The target is a bacterial 3-ketoacyl-ACP reductase.

Target sequence: MNINLKGPYFLSQALANWMIEQKKQGAAGPYRIVNTGSMSADTSSPARGEYCVSKAGVGMMTMLYADRLAEHGIGVFEIRPGIIKTDMTKVVTAKYDKLIADGLTPIKRWGMPEDIGLAVGAIAEGRLDFCTGQVLNVDGGFHLRRL

Starting minibinder: HRLVVVMTFPWPPGELPASLRGEDADDAGDPDVVVTEVPDGVLVTLRADTARELARRAERAMERFRRAR

Here is the predicted structure of the unmutated complex.
């Protein structure tokens, strides 16, 4: 895969170059990288929608950089948040309460920021190091309903 | 031994709000939360002594990104 892909994948190239430069300067490591994927309930902006790329495209970049950075001891993971309850979802709370109760998500509750934090914490501890390149759907099974 | 993770938050060029920039963030000046602006978004470097504290910092980073939408 050519790392010169346009749009949101430029961020992954900048990250890789930044990490290599940190190691040259003796900065503390080891680093683990967590790409944030599509956020299911969070965007209505056309410009931001352009940078919320398809799951297939983001997943490919996560795999390519996990492969590239493995020789530097750097794990690369992707987190795909589901429907996360935040102050910003107040306007749509009643809509998603009903959808979730009706089975939109196999685990019938809102995701919380803490659910994301727990996943990132496990990555940071190195618990998933041999899983480099993996995609974690932190979404109560929401991704299963899209089949 | 300190735990370190870098979270990426994509954002269209030229549309990064001040609330996501390092100097304007709630945690400005915190050496354990470093925001690095890049052309298509931000890199948030999180450091902590424990996974619990790193998770809390990751929660806050995710909240900041979602609030700015």

All structures and binding outcomes here are computed predictions, not measurements.

## Variant 1: L3A

Binder Leu3, on the first strand, rests against target Ala124 and Glu125. Shortening it to alanine is predicted to weaken binding, and the starting design remains the incumbent. No reliable pose emerges; alanine probably cannot reach that helix.

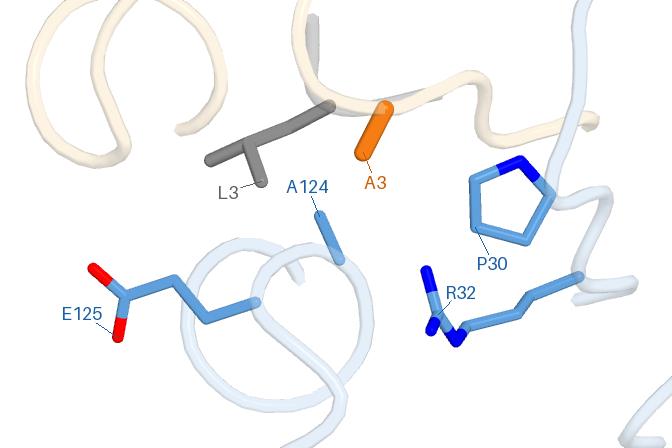
L3A beside target Ala124 and Glu125, with the old side chain gray, the new one orange and target residues blue. In every panel, a dashed line is a polar contact in that particular model; the text counts only contacts that most of the models share.

## Variant 2: E59T

Glu59, on the binder's helix, touches target Pro113 and the like-charged Glu114. Threonine brings a large predicted gain, and this variant becomes the incumbent. Thr59 keeps both neighbours, so relief of charge repulsion is the likely reason. Binder Met7 and Leu54 also pick up target Val120.

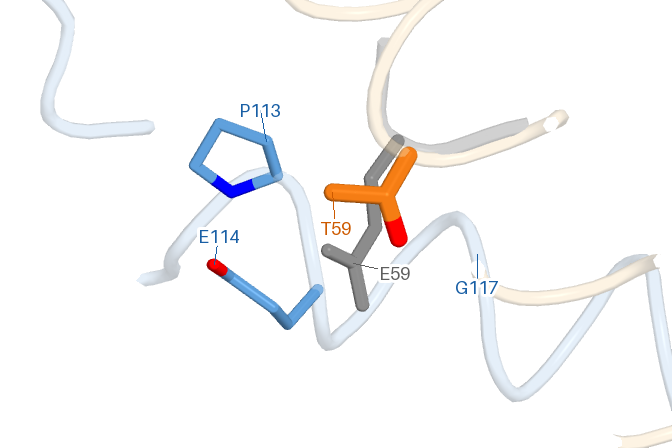
E59T with target Pro113, Glu114 and Gly117.

## Variant 3: L43H

Leu43, on the binder's third strand, covers target Leu11, Ala14 and Leu15. Histidine leaves predicted binding about level and is not kept. Of those partners it holds only Leu15, though a new hydrogen bond from binder Arg67 to target Tyr51 may compensate.

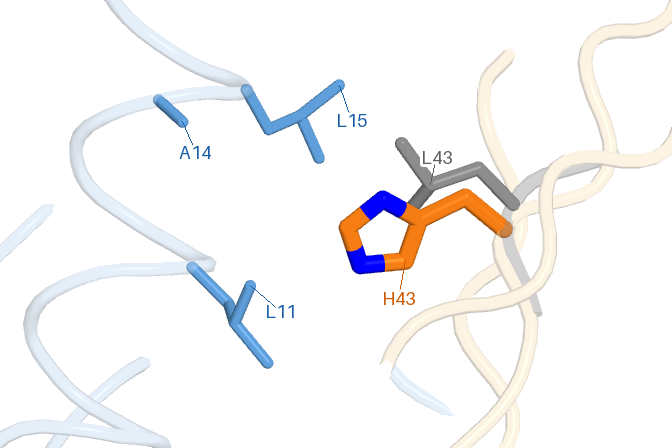
L43H with target Leu11, Ala14 and Leu15.

## Variant 4: A58I

Ala58, on the binder's helix, sits against target Val120. Isoleucine underperforms the incumbent in silico. It adds contact with target Gly117, but binder Leu3, Leu43 and Leu54 each lose packing, suggesting that the extra bulk props the surfaces apart.

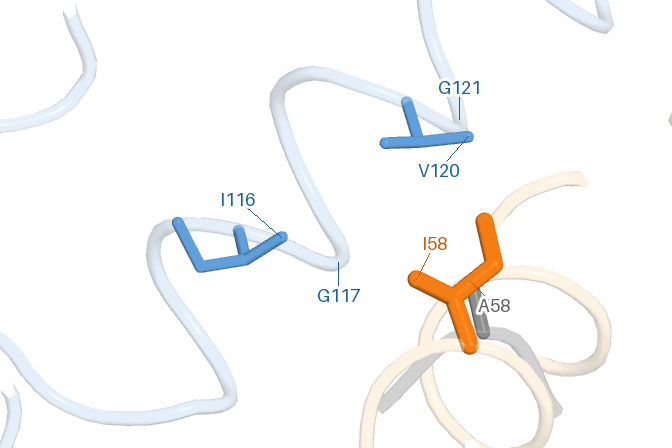
A58I with target Gly117 and Val120.

## Variant 5: M7F

Binder Met7 reaches target Val120 from the first strand. With phenylalanine, the modelled interaction gets much weaker. The binder cannot be placed with confidence, perhaps because a rigid ring does not fit where flexible methionine does.

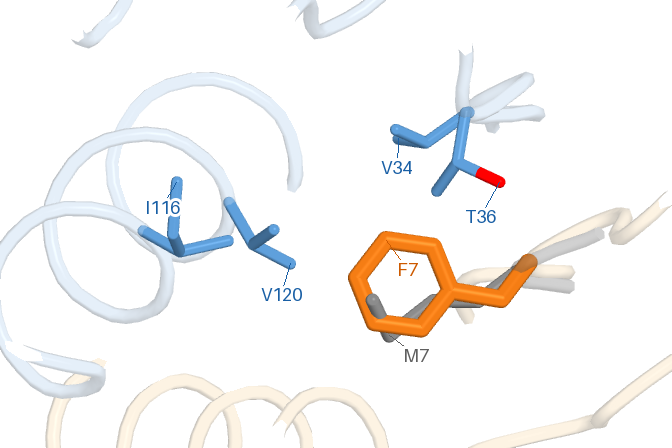
M7F with target Val34, Thr36, Ile116 and Val120.

## Variant 6: V5L, G41Y, A58L

Binder Val5, on the first strand, nestles among target Val34, Val120 and Ala124. Binder Gly41 grazes target Leu11, and binder Ala58 meets target Val120. The variant is expected to be a much weaker binder and has no dependable pose. Every change adds bulk, so crowding is plausible, but none can be singled out.

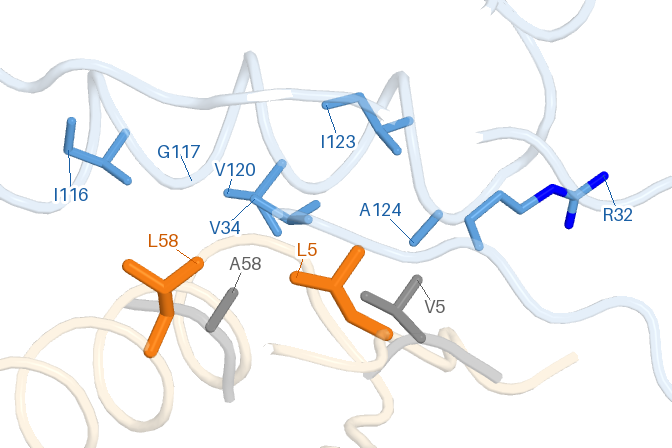
V5L and A58L with target Val34, Val120 and Ala124.

## Variant 7: D40S, L43Y, M62L

Asp40, in a binder loop, hydrogen-bonds to the target backbone from Tyr9 to Leu11. Binder Leu43 lies along that same target helix, while binder Met62 contacts target Pro81 and Ile116. Predicted binding is essentially unchanged, and the incumbent stays. Ser40 and Tyr43 bond to the backbone of target Gly7 and Leu11 respectively, and Leu62 meets target Pro113 and Ile116, apparently an even trade.

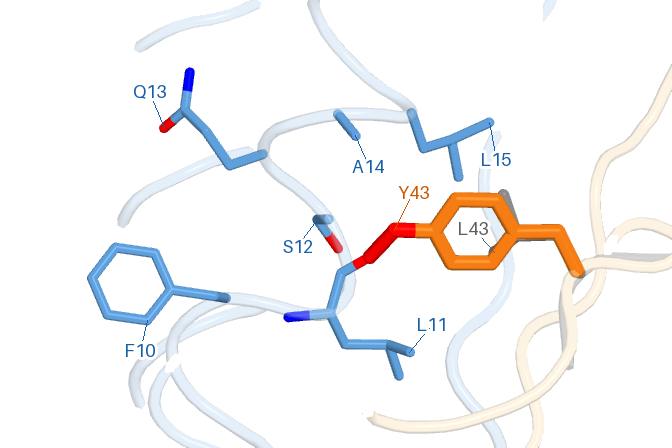
L43Y with target Leu11, Ala14 and Leu15.

## Variant 8: A58E

This change puts glutamate where binder Ala58 faces target Val120. The result is a large predicted loss. Glu58 still touches that valine, but binder Met7 no longer does, and binder Phe9 leaves target Thr36. A long, charged side chain probably suits this tight, nonpolar spot poorly.

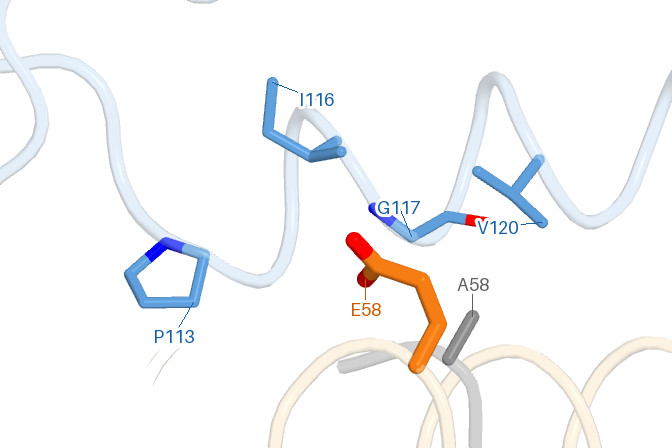
A58E with target Ile116, Gly117 and Val120.

## Variant 9: V5A, P10D, T59E

Binder Val5 contacts target Val34, Val120 and Ala124; binder Pro10 meets target Leu11; and binder Thr59 adjoins target Pro113 and Glu114. Together the changes are predicted to weaken binding. Ala5 and Asp10 hardly reach the target, and Glu59 returns a negative charge beside target Glu114. Lost packing and repulsion could both contribute.

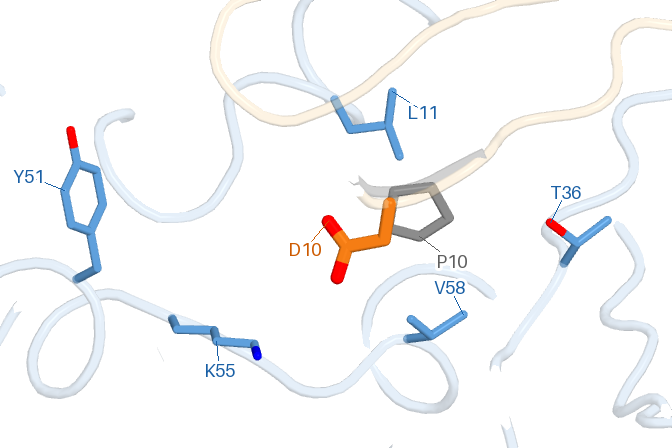
P10D with target Leu11, Thr36 and Lys55.

## Variant 10: T8S, E15S, R66E

Binder Thr8 pairs its backbone with target Val34 and Thr36, hydrogen-bonds to target Asn35 and touches target Leu11. Binder Glu15 has no stable partner, and binder Arg66 skims the target loops around Met39 and Ile84. The variant underperforms in silico. Ser8 preserves threonine's interactions and the other positions stay marginal, so the contacts do not explain the loss.

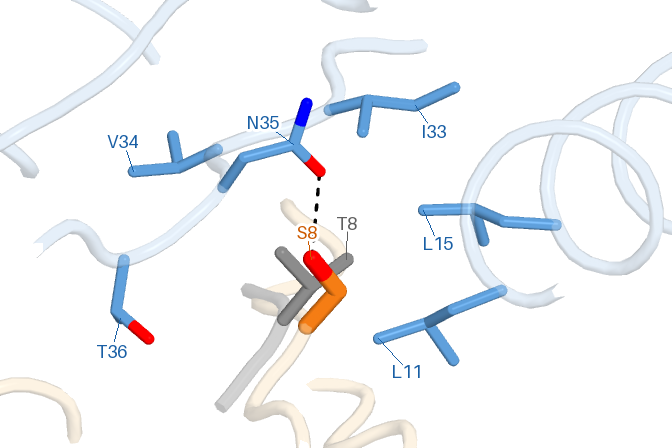
T8S with target Leu11, Val34, Asn35 and Thr36.

## Variant 11: D40N

Binder Asp40 bonds to the backbone of target Tyr9, Phe10 and Leu11, near the start of a helix. Asparagine is neutral in silico and is not adopted. It merely brushes target Gly7, while binder Arg66 gains a bond to the backbone of target Gly82. The aspartate's bonds therefore seem replaceable.

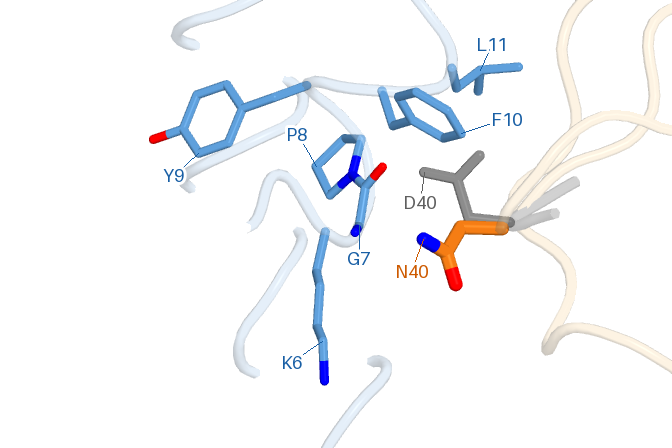
D40N with target Gly7, Tyr9, Phe10 and Leu11.

## Variant 12: T8K

Besides pairing with the target's strand, binder Thr8 engages target Asn35 and Leu11. Lysine is predicted to weaken binding sharply. The backbone pairing survives, but both of those contacts vanish, suggesting that this site also needs a compact side chain that can hydrogen-bond at short range.

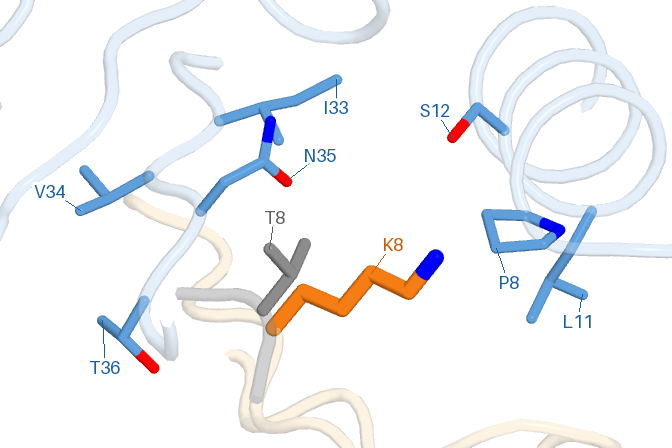
T8K with target Leu11, Val34, Asn35 and Thr36.

## Variant 13: V38F, A55W, T59K

Val38, on the binder's second strand, touches target Leu11. On the binder's helix, Ala55 faces target Gly117 and Leu118, and Thr59 faces target Pro113 and Glu114. The modelled interaction gets far weaker, with no trustworthy pose. Tryptophan may be too large to lie between the helices, though its effect is not isolated.

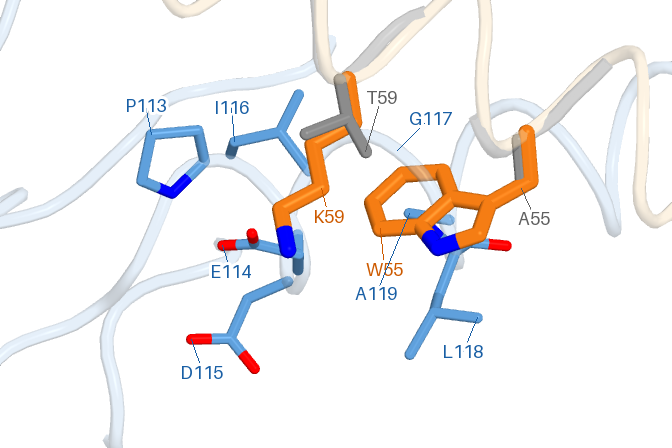
A55W and T59K, laid onto the incumbent's pose, with target Glu114, Gly117 and Leu118.

## Variant 14: V5Y

Binder Val5 sits between Val34 on a target strand and Val120 and Ala124 on a target helix. Tyrosine gives a large predicted loss. The resulting pose is uncertain, but the ring probably overfills this hydrophobic recess.

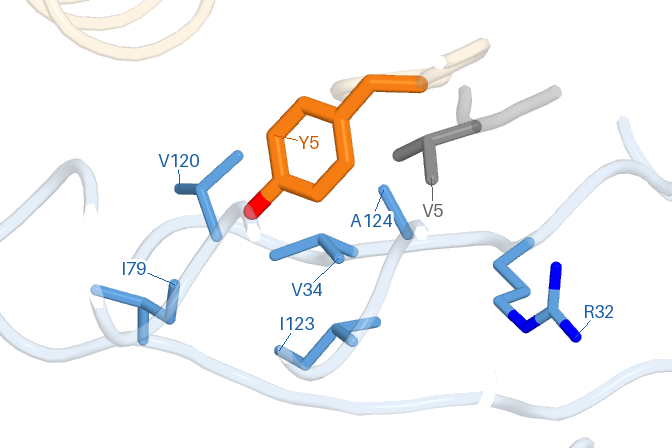
V5Y with target Val34, Val120 and Ala124.

## Variant 15: A68G

Ala68, at the end of the binder's helix, only grazes target Asp42 and Met88. Glycine matches the incumbent in silico and is not carried forward. It makes no lasting contact, consistent with a position that contributes little.

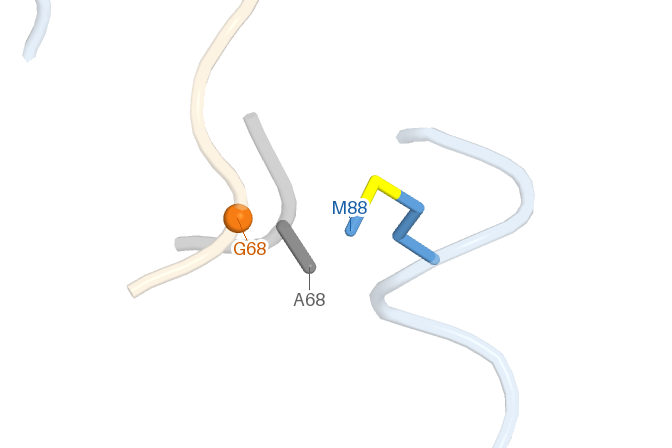
A68G with target Met88.

## Variant 16: L3K, V5K, E63A

Binder Leu3 and Val5 cover the patch around target Ala124, while binder Glu63 touches target Pro113 near the like-charged Glu114. This combination underperforms heavily in silico and yields no convincing pose. Placing lysines on a largely nonpolar patch may cost more than removing the repulsion saves.

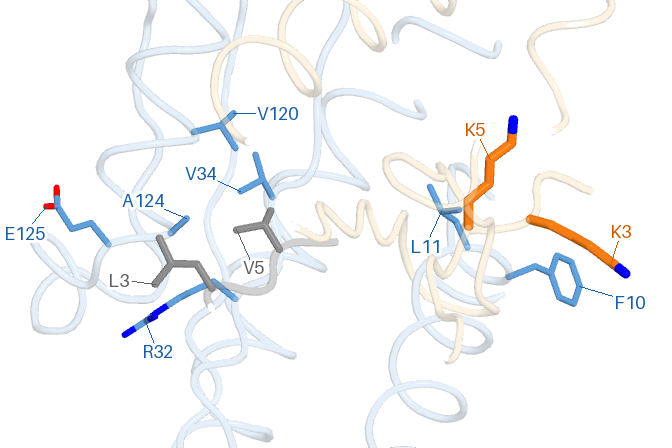
L3K and V5K, laid onto the incumbent's pose, with target Val34, Val120, Ala124 and Glu125.

## Variant 17: L54M, F65Y, R66A

Along the binder's helix, Leu54 contacts target Val120 and Ala124, Phe65 has no steady partner, and Arg66 skims target Met39, Ile84, Thr86 and Met88. The changes are predicted to strengthen binding, and the variant becomes the incumbent. Met54 lies on target Gly121 and Ala124, Tyr65 reaches target Thr36, and binder Met62, Tyr65 and Ala66 all meet target Met39. Closer packing around that methionine is a plausible reason, although no single change can take the credit.

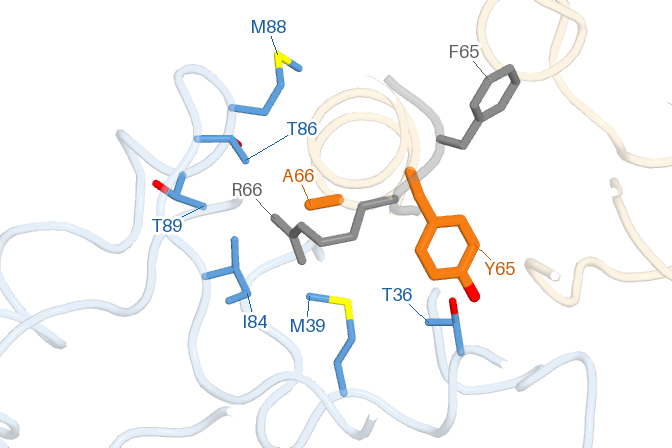
F65Y and R66A with target Thr36, Met39, Ile84 and Thr86.

## Variant 18: A66L

Binder Ala66 now rests on target Met39. Leucine makes little predicted difference, so alanine stays. Leu66 extends to target Ile84 and Thr86, but binder Met62 loses target Met39 and Pro113, which may cancel the benefit.

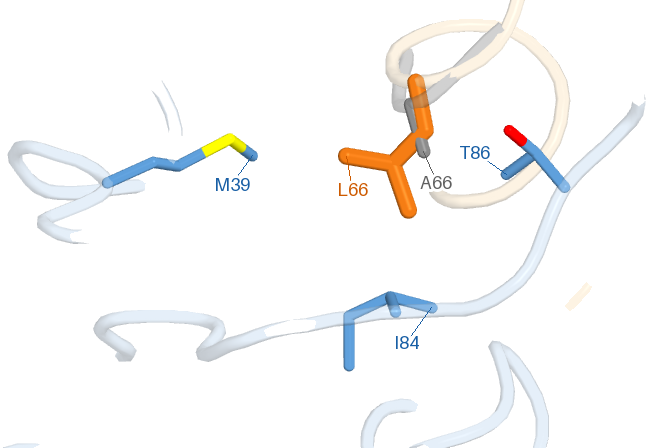
A66L with target Met39, Ile84 and Thr86.

## Variant 19: V5E

Binder Val5 still occupies the recess lined by target Val34, Val120 and Ala124. The glutamate variant is expected to be a weaker binder. Glu5 keeps those neighbours, adds target Arg32 and Ile123, and hydrogen-bonds to the backbone of target Ala124. The cost of burying an acidic group probably outweighs the added contacts.

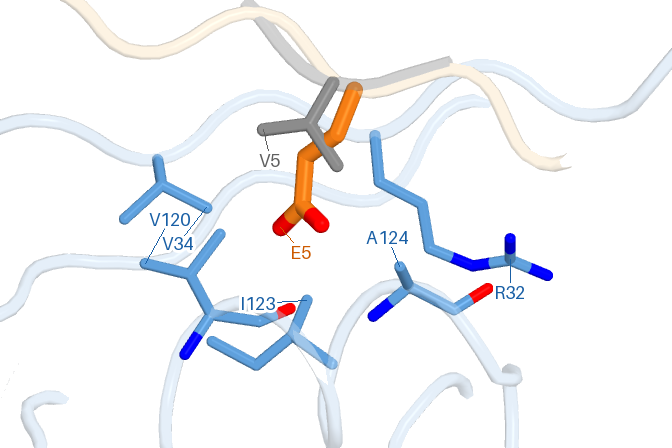
V5E with target Arg32, Val34, Val120, Ile123 and Ala124.

## The resulting design

Variant 17 is the best overall. It carries E59T, L54M, F65Y and R66A, has a confidently modelled interface, and is expected to be a much stronger binder than the starting design.

Final sequence: HRLVVVMTFPWPPGELPASLRGEDADDAGDPDVVVTEVPDGVLVTLRADTAREMARRATRAMERYARAR

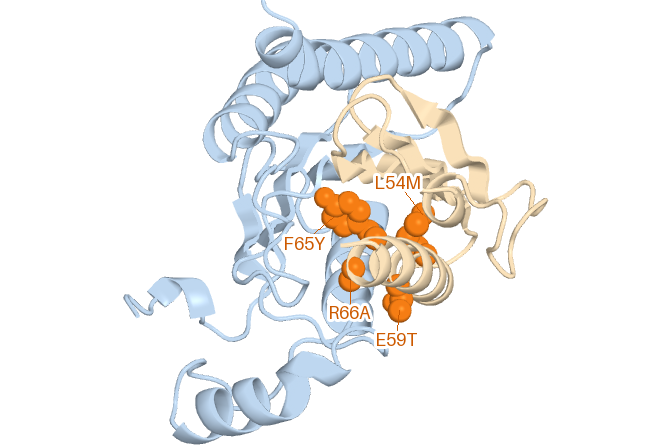
The final complex, with the target pale blue, the binder pale orange and side chains that differ from the start as orange spheres.

## What the predictions favor

The predictions favor a binder whose first strand pairs, through the backbone at positions 4, 6 and 8, with target Arg32, Val34 and Thr36. That strand does best with moderately sized nonpolar side chains (Leu3, Val5 and Met7) against the target helix around Val120 and Ala124, and with a small hydroxyl residue at position 8 beside target Asn35.

On the binder's helix, they favor alanine at 58 and uncharged threonine at 59, next to target Glu114. Met54, Tyr65 and Ala66 are supported as a set, with the last two joining binder Met62 around target Met39. Binder positions 40, 43 and 68 tolerate the substitutions tried, and 66 accepts leucine.

Changes to avoid on the binder are trimming Leu3 to alanine, aromatic rings at 5 or 7, added bulk at 58, charged side chains at 5, 8 or 58, and glutamate at 59. In these models, extra contacts do not help when they bury a charge or displace neighbouring packing.